Scientist: Our target is an ECF-type sigma factor from Sphingomonadaceae, or possibly one domain of it. The site is a mostly helical surface with a few loop residues, and the binder is an antibody Fv.

The target sequence is: MNDSHDPALLERLEDALLRLPRIQRDIFLAVRLDALSYGEIAERTGLTKRQVERLFAKALGNFSRNLRDPLRQRWRRWLR

The starting design is: VH: QVQLQESGPGLVKPSETLSLTCTVSGFSMLLREWHWVRQAPGKGLEWLGVILPRGRTNYNTPFTSRLTISVDTSKNQFSLKLSSVTAADTAVYYCARFEFESLDHWGQGTLVTVSS VL: EIVLTQSPDFQSVTPKEKVTITCRASQSVSNYLHWYQQKPDQSPKLLIKHATFRMSGIPSRFSGSGSGTDFTLTINSLEAEDAATYYCQQIYSDIFTFGQGTKLEIK

Here is the predicted structure of the unmutated complex.
Amino acid sequence: MNDSHDPALLERLEDALLRLPRIQRDIFLAVRLDALSYGEIAERTGLTKRQVERLFAKALGNFSRNLRDPLRQRWRRWLR
Amino acid sequence: QVQLQESGPGLVKPSETLSLTCTVSGFSMLLREWHWVRQAPGKGLEWLGVILPRGRTNYNTPFTSRLTISVDTSKNQFSLKLSSVTAADTAVYYCARFEFESLDHWGQGTLVTVSS
Amino acid sequence: EIVLTQSPDFQSVTPKEKVTITCRASQSVSNYLHWYQQKPDQSPKLLIKHATFRMSGIPSRFSGSGSGTDFTLTINSLEAEDAATYYCQQIYSDIFTFGQGTKLEIK
Repeated sequence: MNDSHDPALLERLEDALLRLPRIQRDIFLAVRLDALSYGEIAERTGLTKRQVERLFAKALGNFSRNLRDPLRQRWRRWLR
Repeated sequence: QVQLQESGPGLVKPSETLSLTCTVSGFSMLLREWHWVRQAPGKGLEWLGVILPRGRTNYNTPFTSRLTISVDTSKNQFSLKLSSVTAADTAVYYCARFEFESLDHWGQGTLVTVSS
Repeated sequence: EIVLTQSPDFQSVTPKEKVTITCRASQSVSNYLHWYQQKPDQSPKLLIKHATFRMSGIPSRFSGSGSGTDFTLTINSLEAEDAATYYCQQIYSDIFTFGQGTKLEIK
């Protein structure tokens, strides 16, 4: 049975990612969708590998919090 | 390898609508920002606008009444429509991806000429 | 709208000379200022992001400096292949803008 649970869950997951700061979202997507290494991301961002690792960890923590609290303030789209 | 490719008619008549498509390959479009930039012959770069995740758009001020950017993720494409064109809209049109706080991947560009 | 004004508009230069291109923003953009190179009939190429970070593969003769409203791109020993048009771009605002461009030619 294909029901609305999949679309509603996808929307909630997307909202949680969109509420991340832009750099955290970009790093999250690069790791999870593009399978880039921390080193490859460091090369593209000018960050150190350690900074990339910390930002990815922050992205995971913020993503989890955003999933638990869908009414949390949204990031403004023109700010990072 | 080609990752973004503009396509569409190279000639458009005045007062008609300019329509272009950017085909994205080798990368996921999911939750990313997709931009259009143009350059009139012999002139500088002009940012037109962006389509954000979930289809929200932001357009440069002079274009808010004429510009439509849309996305079709099932085809890995995003598109530009610019209505009521004049000779001033003759330009090379580029699509680009915004990632890691910069326009880091650009299409090759396509010339569109507005002429009677 | 944040206006970026480059100087000079055009410069004819001799190889191995130092070239300085400036970009002035109408309001502070912090370090959210990028530099692009565009050769004839090519797409723009990102050279420097966030005012000072040189992208991978860009020769070390290119450097950027500045923050806020005043930015500089420097080419310390110009080479023939550096003949191009250079653009600054700000991404501080929701509406991105480019400078008008600086065209460099080789004598």

How should I read the results?

Colleague: Nothing is measured in a lab; the structures and the effect of each mutation are all computed. Each step modifies the parent, meaning the best design so far. Numbering is sequential along each chain. Binder residues carry VH or VL, and all others belong to the target.

Scientist: What happens with VH E101A + VL K49Q?

Colleague: Predicted binding is reduced. In the parent, VH Glu101 in CDR-H3 only grazes Ile23, Asp26 and Arg80, while the framework residue VL Lys49 hydrogen-bonds to the backbone of Arg44. The variant has no reliable placement on the target. Losing that bond may matter, but the two mutations cannot be separated here.

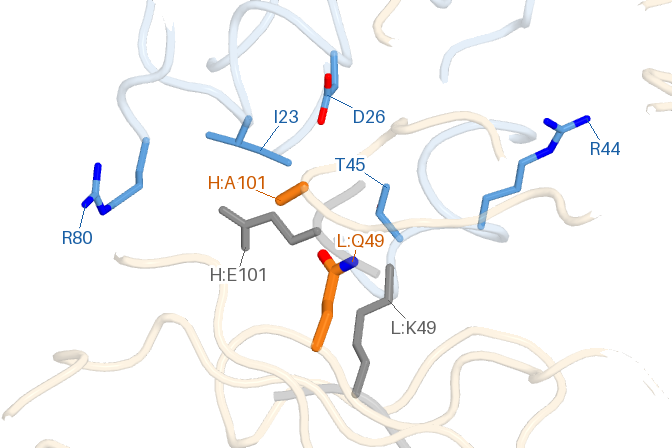
VH E101A + VL K49Q, with old side chains in gray, new ones in orange, and target Ile23, Asp26, Arg44, Thr45 and Arg80 in blue. Only one of the repeated predictions is pictured each time, with dashes for its possible hydrogen bonds; the description keeps to bonds found in a majority of the models.

Scientist: And VH R32N + VL S56Y?

Colleague: That leaves predicted binding essentially unchanged. VH Arg32 in CDR-H1 rests on Leu29 and forms a salt bridge with Asp34, whereas the shorter, neutral asparagine hardly reaches Leu29. In CDR-L2, VL Tyr56 makes fuller contact with Glu43 than serine does. The binder shifts and trades other contacts, so gains and losses may cancel. The parent stays.

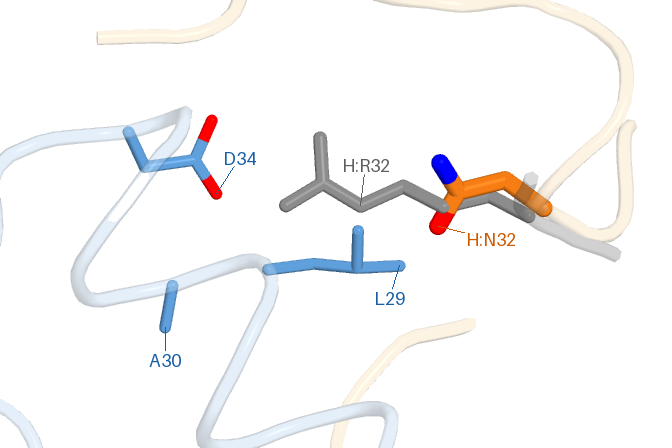
VH R32N beside target Leu29, Ala30 and Asp34.

Scientist: What does VL M55E do?

Colleague: It greatly reduces predicted binding. VL Met55 in CDR-L2 just brushes Arg44, and with glutamate the complex is too uncertain to read. An acid near an arginine sounds attractive, so the contacts don't explain the loss.

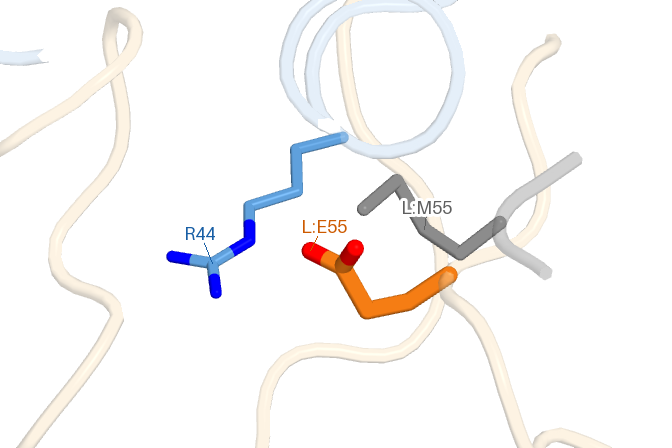
VL M55E near target Arg44.

Scientist: How about VL F96Y, in CDR-L3?

Colleague: Predicted binding is about the same. Neither ring keeps a steady contact with the target, so the added hydroxyl has no evident partner there. The salt bridge from VH Glu33 to Arg25 disappears at little apparent cost, and the mutation is not kept.

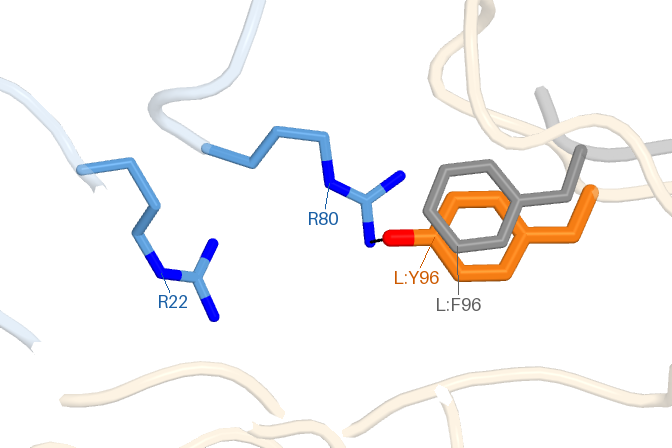
VL F96Y with target Arg22 and Arg80.

Scientist: What comes of VH F100S?

Colleague: Predicted binding is sharply reduced. VH Phe100 in CDR-H3 nestles among Asp26, Ile27, Ile41, Arg44 and Thr45, and its backbone hydrogen-bonds to Asp26. The serine variant finds no dependable binding position. Serine could in principle make the same backbone bond, which suggests that the missing ring is the problem.

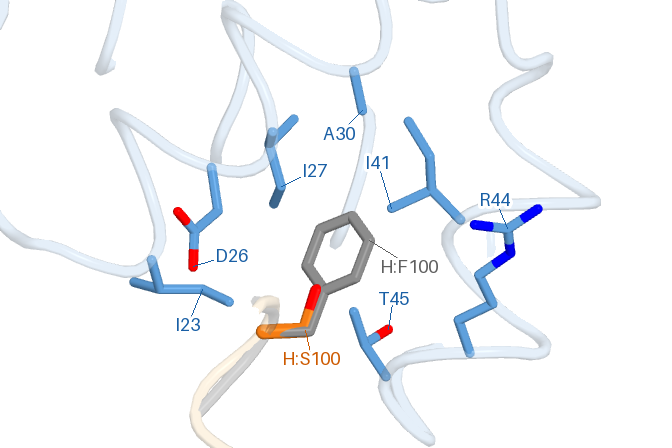
VH F100S laid onto the parent's pose, among target residues including Asp26, Ile27, Ile41 and Thr45.

Scientist: And VL M55D?

Colleague: Here predicted binding is reduced, though less than with glutamate. Again the light touch on Arg44 gives way to an uncertain complex. Since both acids do poorly, methionine's uncharged side chain may support the antibody's local structure, but that is an inference.

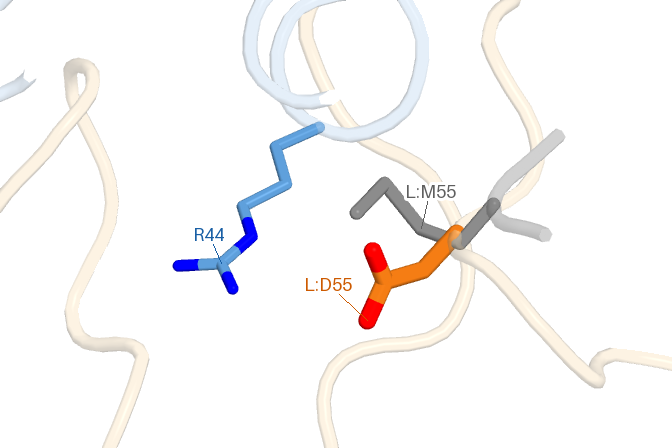
VL M55D near target Arg44.

Scientist: What about reversing a charge with VH R56D?

Colleague: There is no real change in predicted binding. VH Arg56 in CDR-H2 lies near another positive residue, Arg77. Aspartate removes that pairing and skims Trp78. VH Asn58 gains contact with Trp78 and VH Phe100 with Ala30, but VH Pro53 leaves Leu18. It looks like an even trade, and the parent stands.

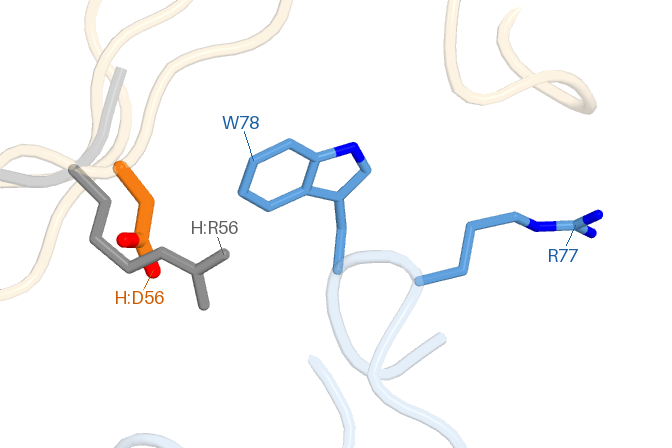
VH R56D with target Arg77 and Trp78.

Scientist: How does VH F100R + VL D94E fare?

Colleague: Its predicted binding is far lower. Arginine puts a charge where the VH Phe100 ring meets Ile27 and Ile41. Glutamate lengthens VL Asp94, which touches and hydrogen-bonds to Trp78. No trustworthy arrangement emerges. The serine result points toward the lost ring, although the VL mutation may contribute.

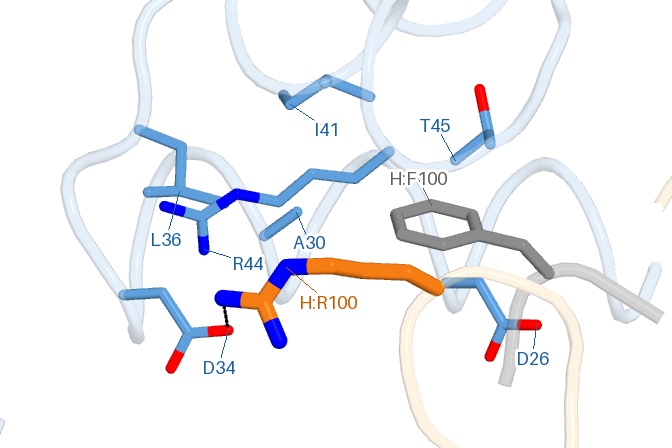
VH F100R among target residues including Asp26, Asp34, Ile41 and Arg44.

Scientist: And the step with VH E101I + VL F53I?

Colleague: The pair reduces predicted binding. VH Ile101 sits against Arg22 and Ile23, where glutamate makes only glancing contacts, and VL Ile53 touches Gly46 as phenylalanine does. VH Phe100 also gains Ala30. These contacts don't account for the decline, though losing an acid near target arginines or a broad ring in CDR-L2 could play a part.

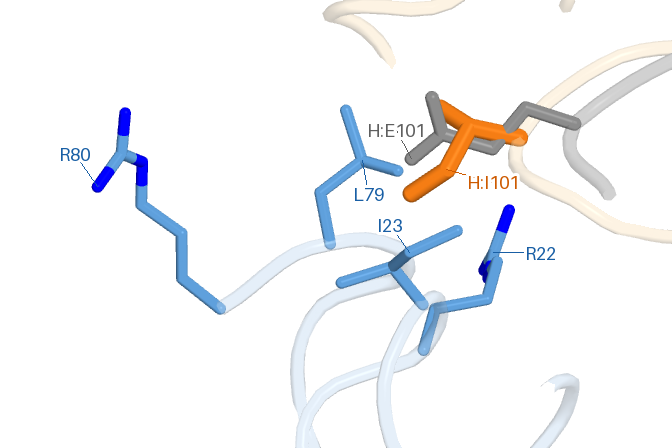
VH E101I with target Arg22, Ile23, Leu79 and Arg80.

Scientist: What does VH F100K give?

Colleague: A large reduction in predicted binding. The ring's contacts with Ile27, Ile41 and their neighbors have no clear replacement, because the variant cannot be placed with confidence. Serine, arginine and lysine variants all suffer, which suggests that this pocket needs hydrophobic bulk.

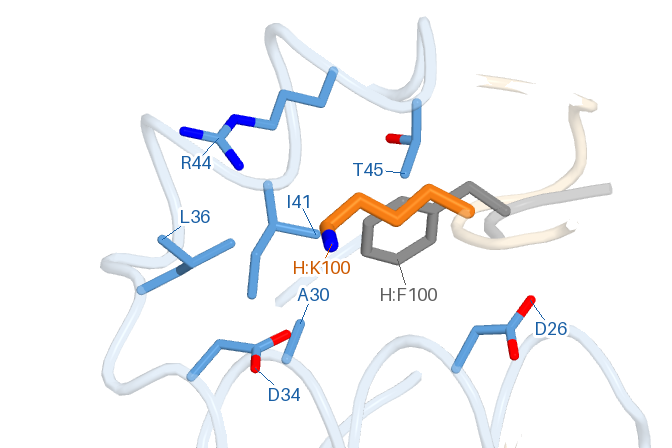
VH F100K among target residues including Asp26, Ala30, Ile41 and Thr45.

Scientist: What about VH L31K, in CDR-H1?

Colleague: Predicted binding is reduced. VH Leu31 lies against Glu14, Leu17, Leu18 and Leu29, while lysine contacts Leu33 instead. A few contacts form elsewhere, but VH Arg32 leaves Leu29, VH Pro53 leaves Leu18, and VH Arg54 loses its hydrogen bond to the Glu11 backbone. A charged tip probably suits this leucine patch poorly.

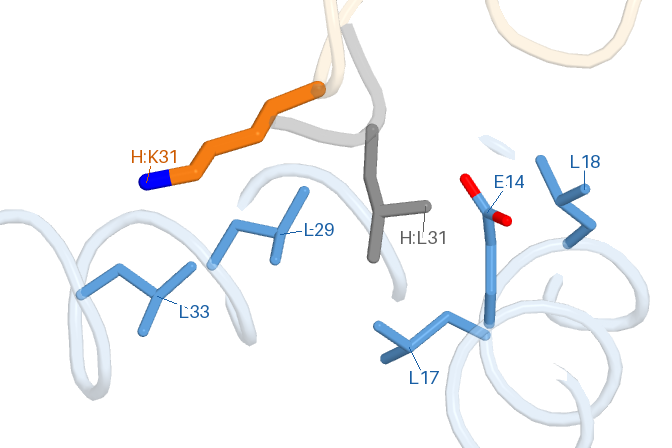
VH L31K with target Glu14, Leu17, Leu18, Leu29 and Leu33.

Scientist: What happens with VH R32Y + VH D104E?

Colleague: Predicted binding is greatly improved, and this becomes the parent. VH Tyr32 keeps the contact with Leu29 but gives up arginine's salt bridge to Asp34. In CDR-H3, VH Asp104 has no stable target contact, whereas glutamate, one carbon longer, forms a salt bridge with Arg44.

The binder also shifts. VH Arg97 now pairs with Asp34, VH Phe27 meets Leu33 and VH Phe100 adds Ile23, while polar links to Glu11, Glu14 and Arg25 are lost. Better matched charges and extra hydrophobic contact may explain the gain, but neither mutation can be credited alone.

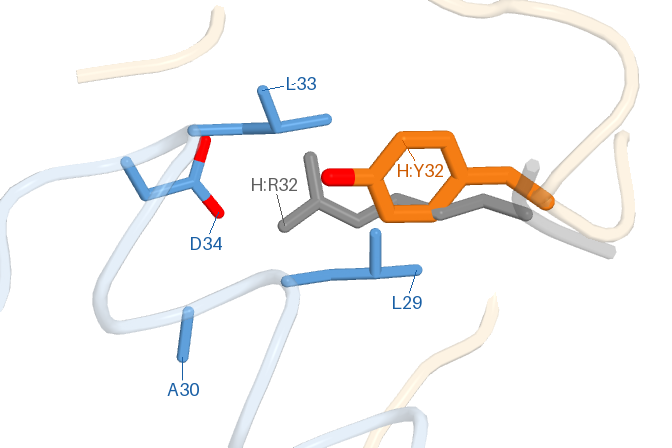
VH R32Y beside target Leu29, Ala30, Leu33 and Asp34.

Scientist: On that parent, what does VH L30F do?

Colleague: It leaves predicted binding practically unchanged. Leucine and phenylalanine both merely skirt Glu14 and Leu18, so the larger side chain seems to find nothing more to cover. Leucine stays.

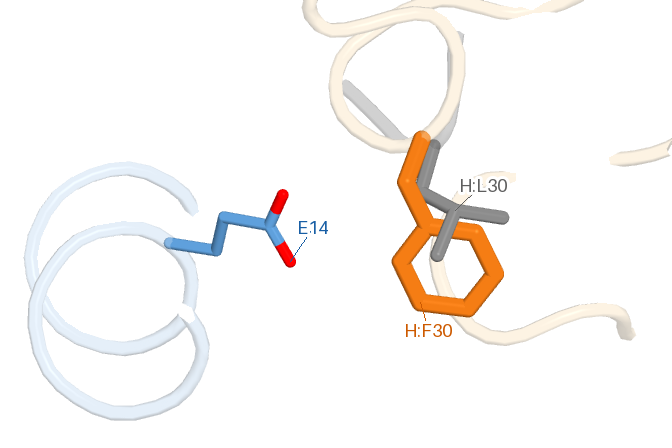
VH L30F near target Glu14.

Scientist: And VH R97N, in CDR-H3?

Colleague: Predicted binding is strongly reduced. The salt bridge from VH Arg97 to Asp34 disappears, and asparagine makes no lasting target contact. VH Phe100 also loses Ile23 and Ala30, although VL Phe53 gains Glu43. The long, positive side chain may both pair with the acid and help seat the loop.

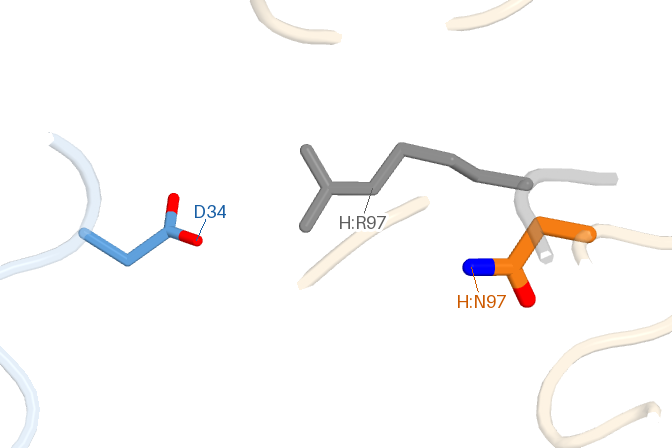
VH R97N with target Asp34.

Scientist: How about VH S28G?

Colleague: That improves predicted binding, and the mutation is carried forward. VH Ser28 in CDR-H1 lightly touches Glu14, while glycine lightly touches Leu33. VH Leu30 now settles against Glu14, and VH Phe27 eases away from Leu33. Glycine allows backbone shapes that other residues resist, so the benefit may come from a loop adjustment.

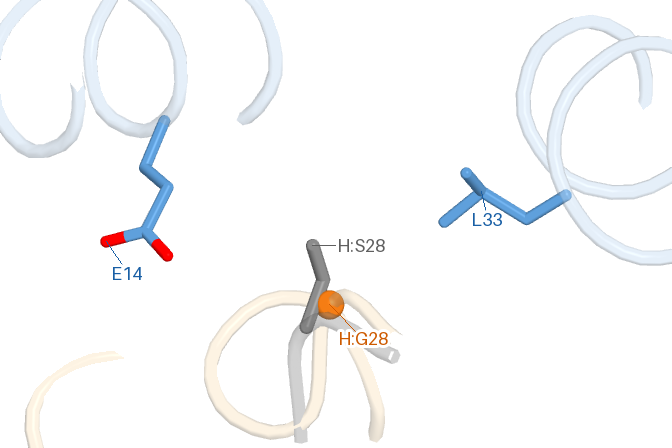
VH S28G with target Glu14 and Leu33.

Scientist: What about VH F27V, next door?

Colleague: Predicted binding is much reduced. Valine sits against Leu33, which the parent's phenylalanine only grazes. VH Tyr32 gains a hydrogen bond to Asp34, and VH Arg54 a salt bridge to Glu11. Those gains leave the outcome unexplained; perhaps the large ring supports the shape of CDR-H1.

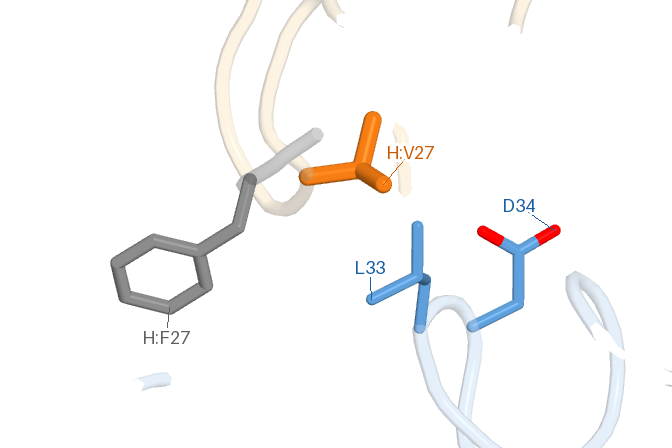
VH F27V, with the parent laid onto the new pose, near target Leu33 and Asp34.

Scientist: What is the effect of VH L31Y?

Colleague: A steep reduction in predicted binding. Tyrosine keeps leucine's contacts with Glu14, Leu17 and Leu29 but loses Leu18. Taken with the lysine result, this suggests that the patch prefers a compact, nonpolar side chain to a longer one with a polar end.

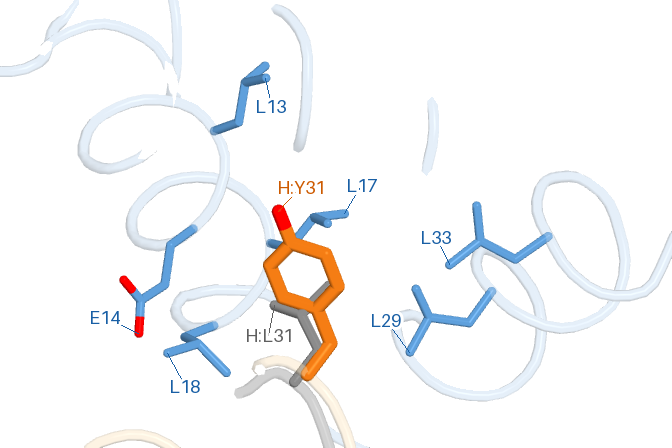
VH L31Y among target residues including Glu14, Leu17, Leu18 and Leu29.

Scientist: And VH Y32K?

Colleague: It reduces predicted binding greatly. In this parent, VH Tyr32 covers Leu29 and Leu33. Lysine abandons both for a salt bridge with Asp26, while VH Arg97 comes near the like-charged Arg44 and VH Phe100 loses Ile23. The new bridge apparently cannot make up for the lost packing and possible repulsion.

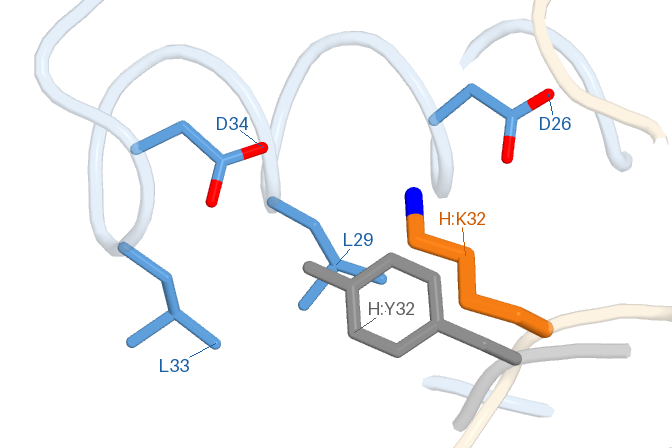
VH Y32K with target Asp26, Leu29, Leu33 and Asp34.

Scientist: Which design is best overall?

Colleague: The one carrying VH S28G + VH R32Y + VH D104E, with VL unaltered. Its predicted binding is greatly improved over the start, and its interface is modelled with confidence.

Its sequence is: VH: QVQLQESGPGLVKPSETLSLTCTVSGFGMLLYEWHWVRQAPGKGLEWLGVILPRGRTNYNTPFTSRLTISVDTSKNQFSLKLSSVTAADTAVYYCARFEFESLEHWGQGTLVTVSS VL: EIVLTQSPDFQSVTPKEKVTITCRASQSVSNYLHWYQQKPDQSPKLLIKHATFRMSGIPSRFSGSGSGTDFTLTINSLEAEDAATYYCQQIYSDIFTFGQGTKLEIK

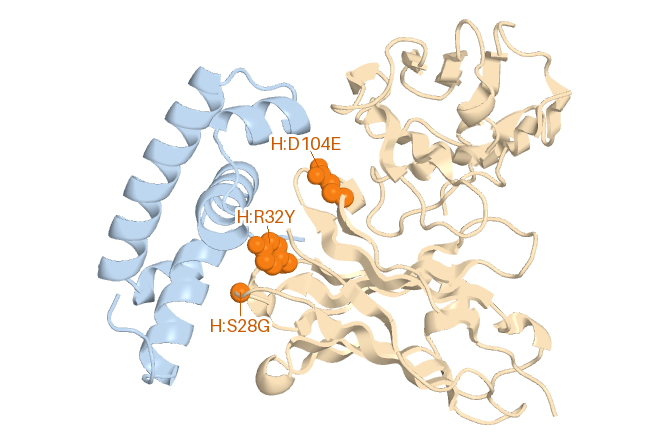
The final complex, with the target in pale blue, the binder in pale orange and the side chains that differ from the start as orange spheres.

Scientist: So what does this target want from a binder?

Colleague: The predictions favor two hydrophobic anchors. One is phenylalanine at VH 100, surrounded by Ile23, Ile27, Ala30, Ile41 and Thr45, with its backbone bonded to Asp26. The other is leucine at VH 31, against Leu17, Leu18 and Leu29.

Around these, they favor arginine at VH 97 for Asp34, along with the jointly introduced tyrosine at VH 32 over Leu29 and Leu33 and glutamate at VH 104 for Arg44. CDR-H1 does best with phenylalanine at VH 27 and glycine at VH 28, possibly for loop shape. Salt bridges from VH Glu33 to Arg22 and Arg80, and from VH Arg54 to Asp15, also appear, though no step tests them directly.

The predictions argue against small polar or positive residues at VH 100, lysine or tyrosine at VH 31, lysine at VH 32 and acids at VL 55. Although this site is rich in charges, they favor salt bridges that accompany the hydrophobic packing over ones that replace it.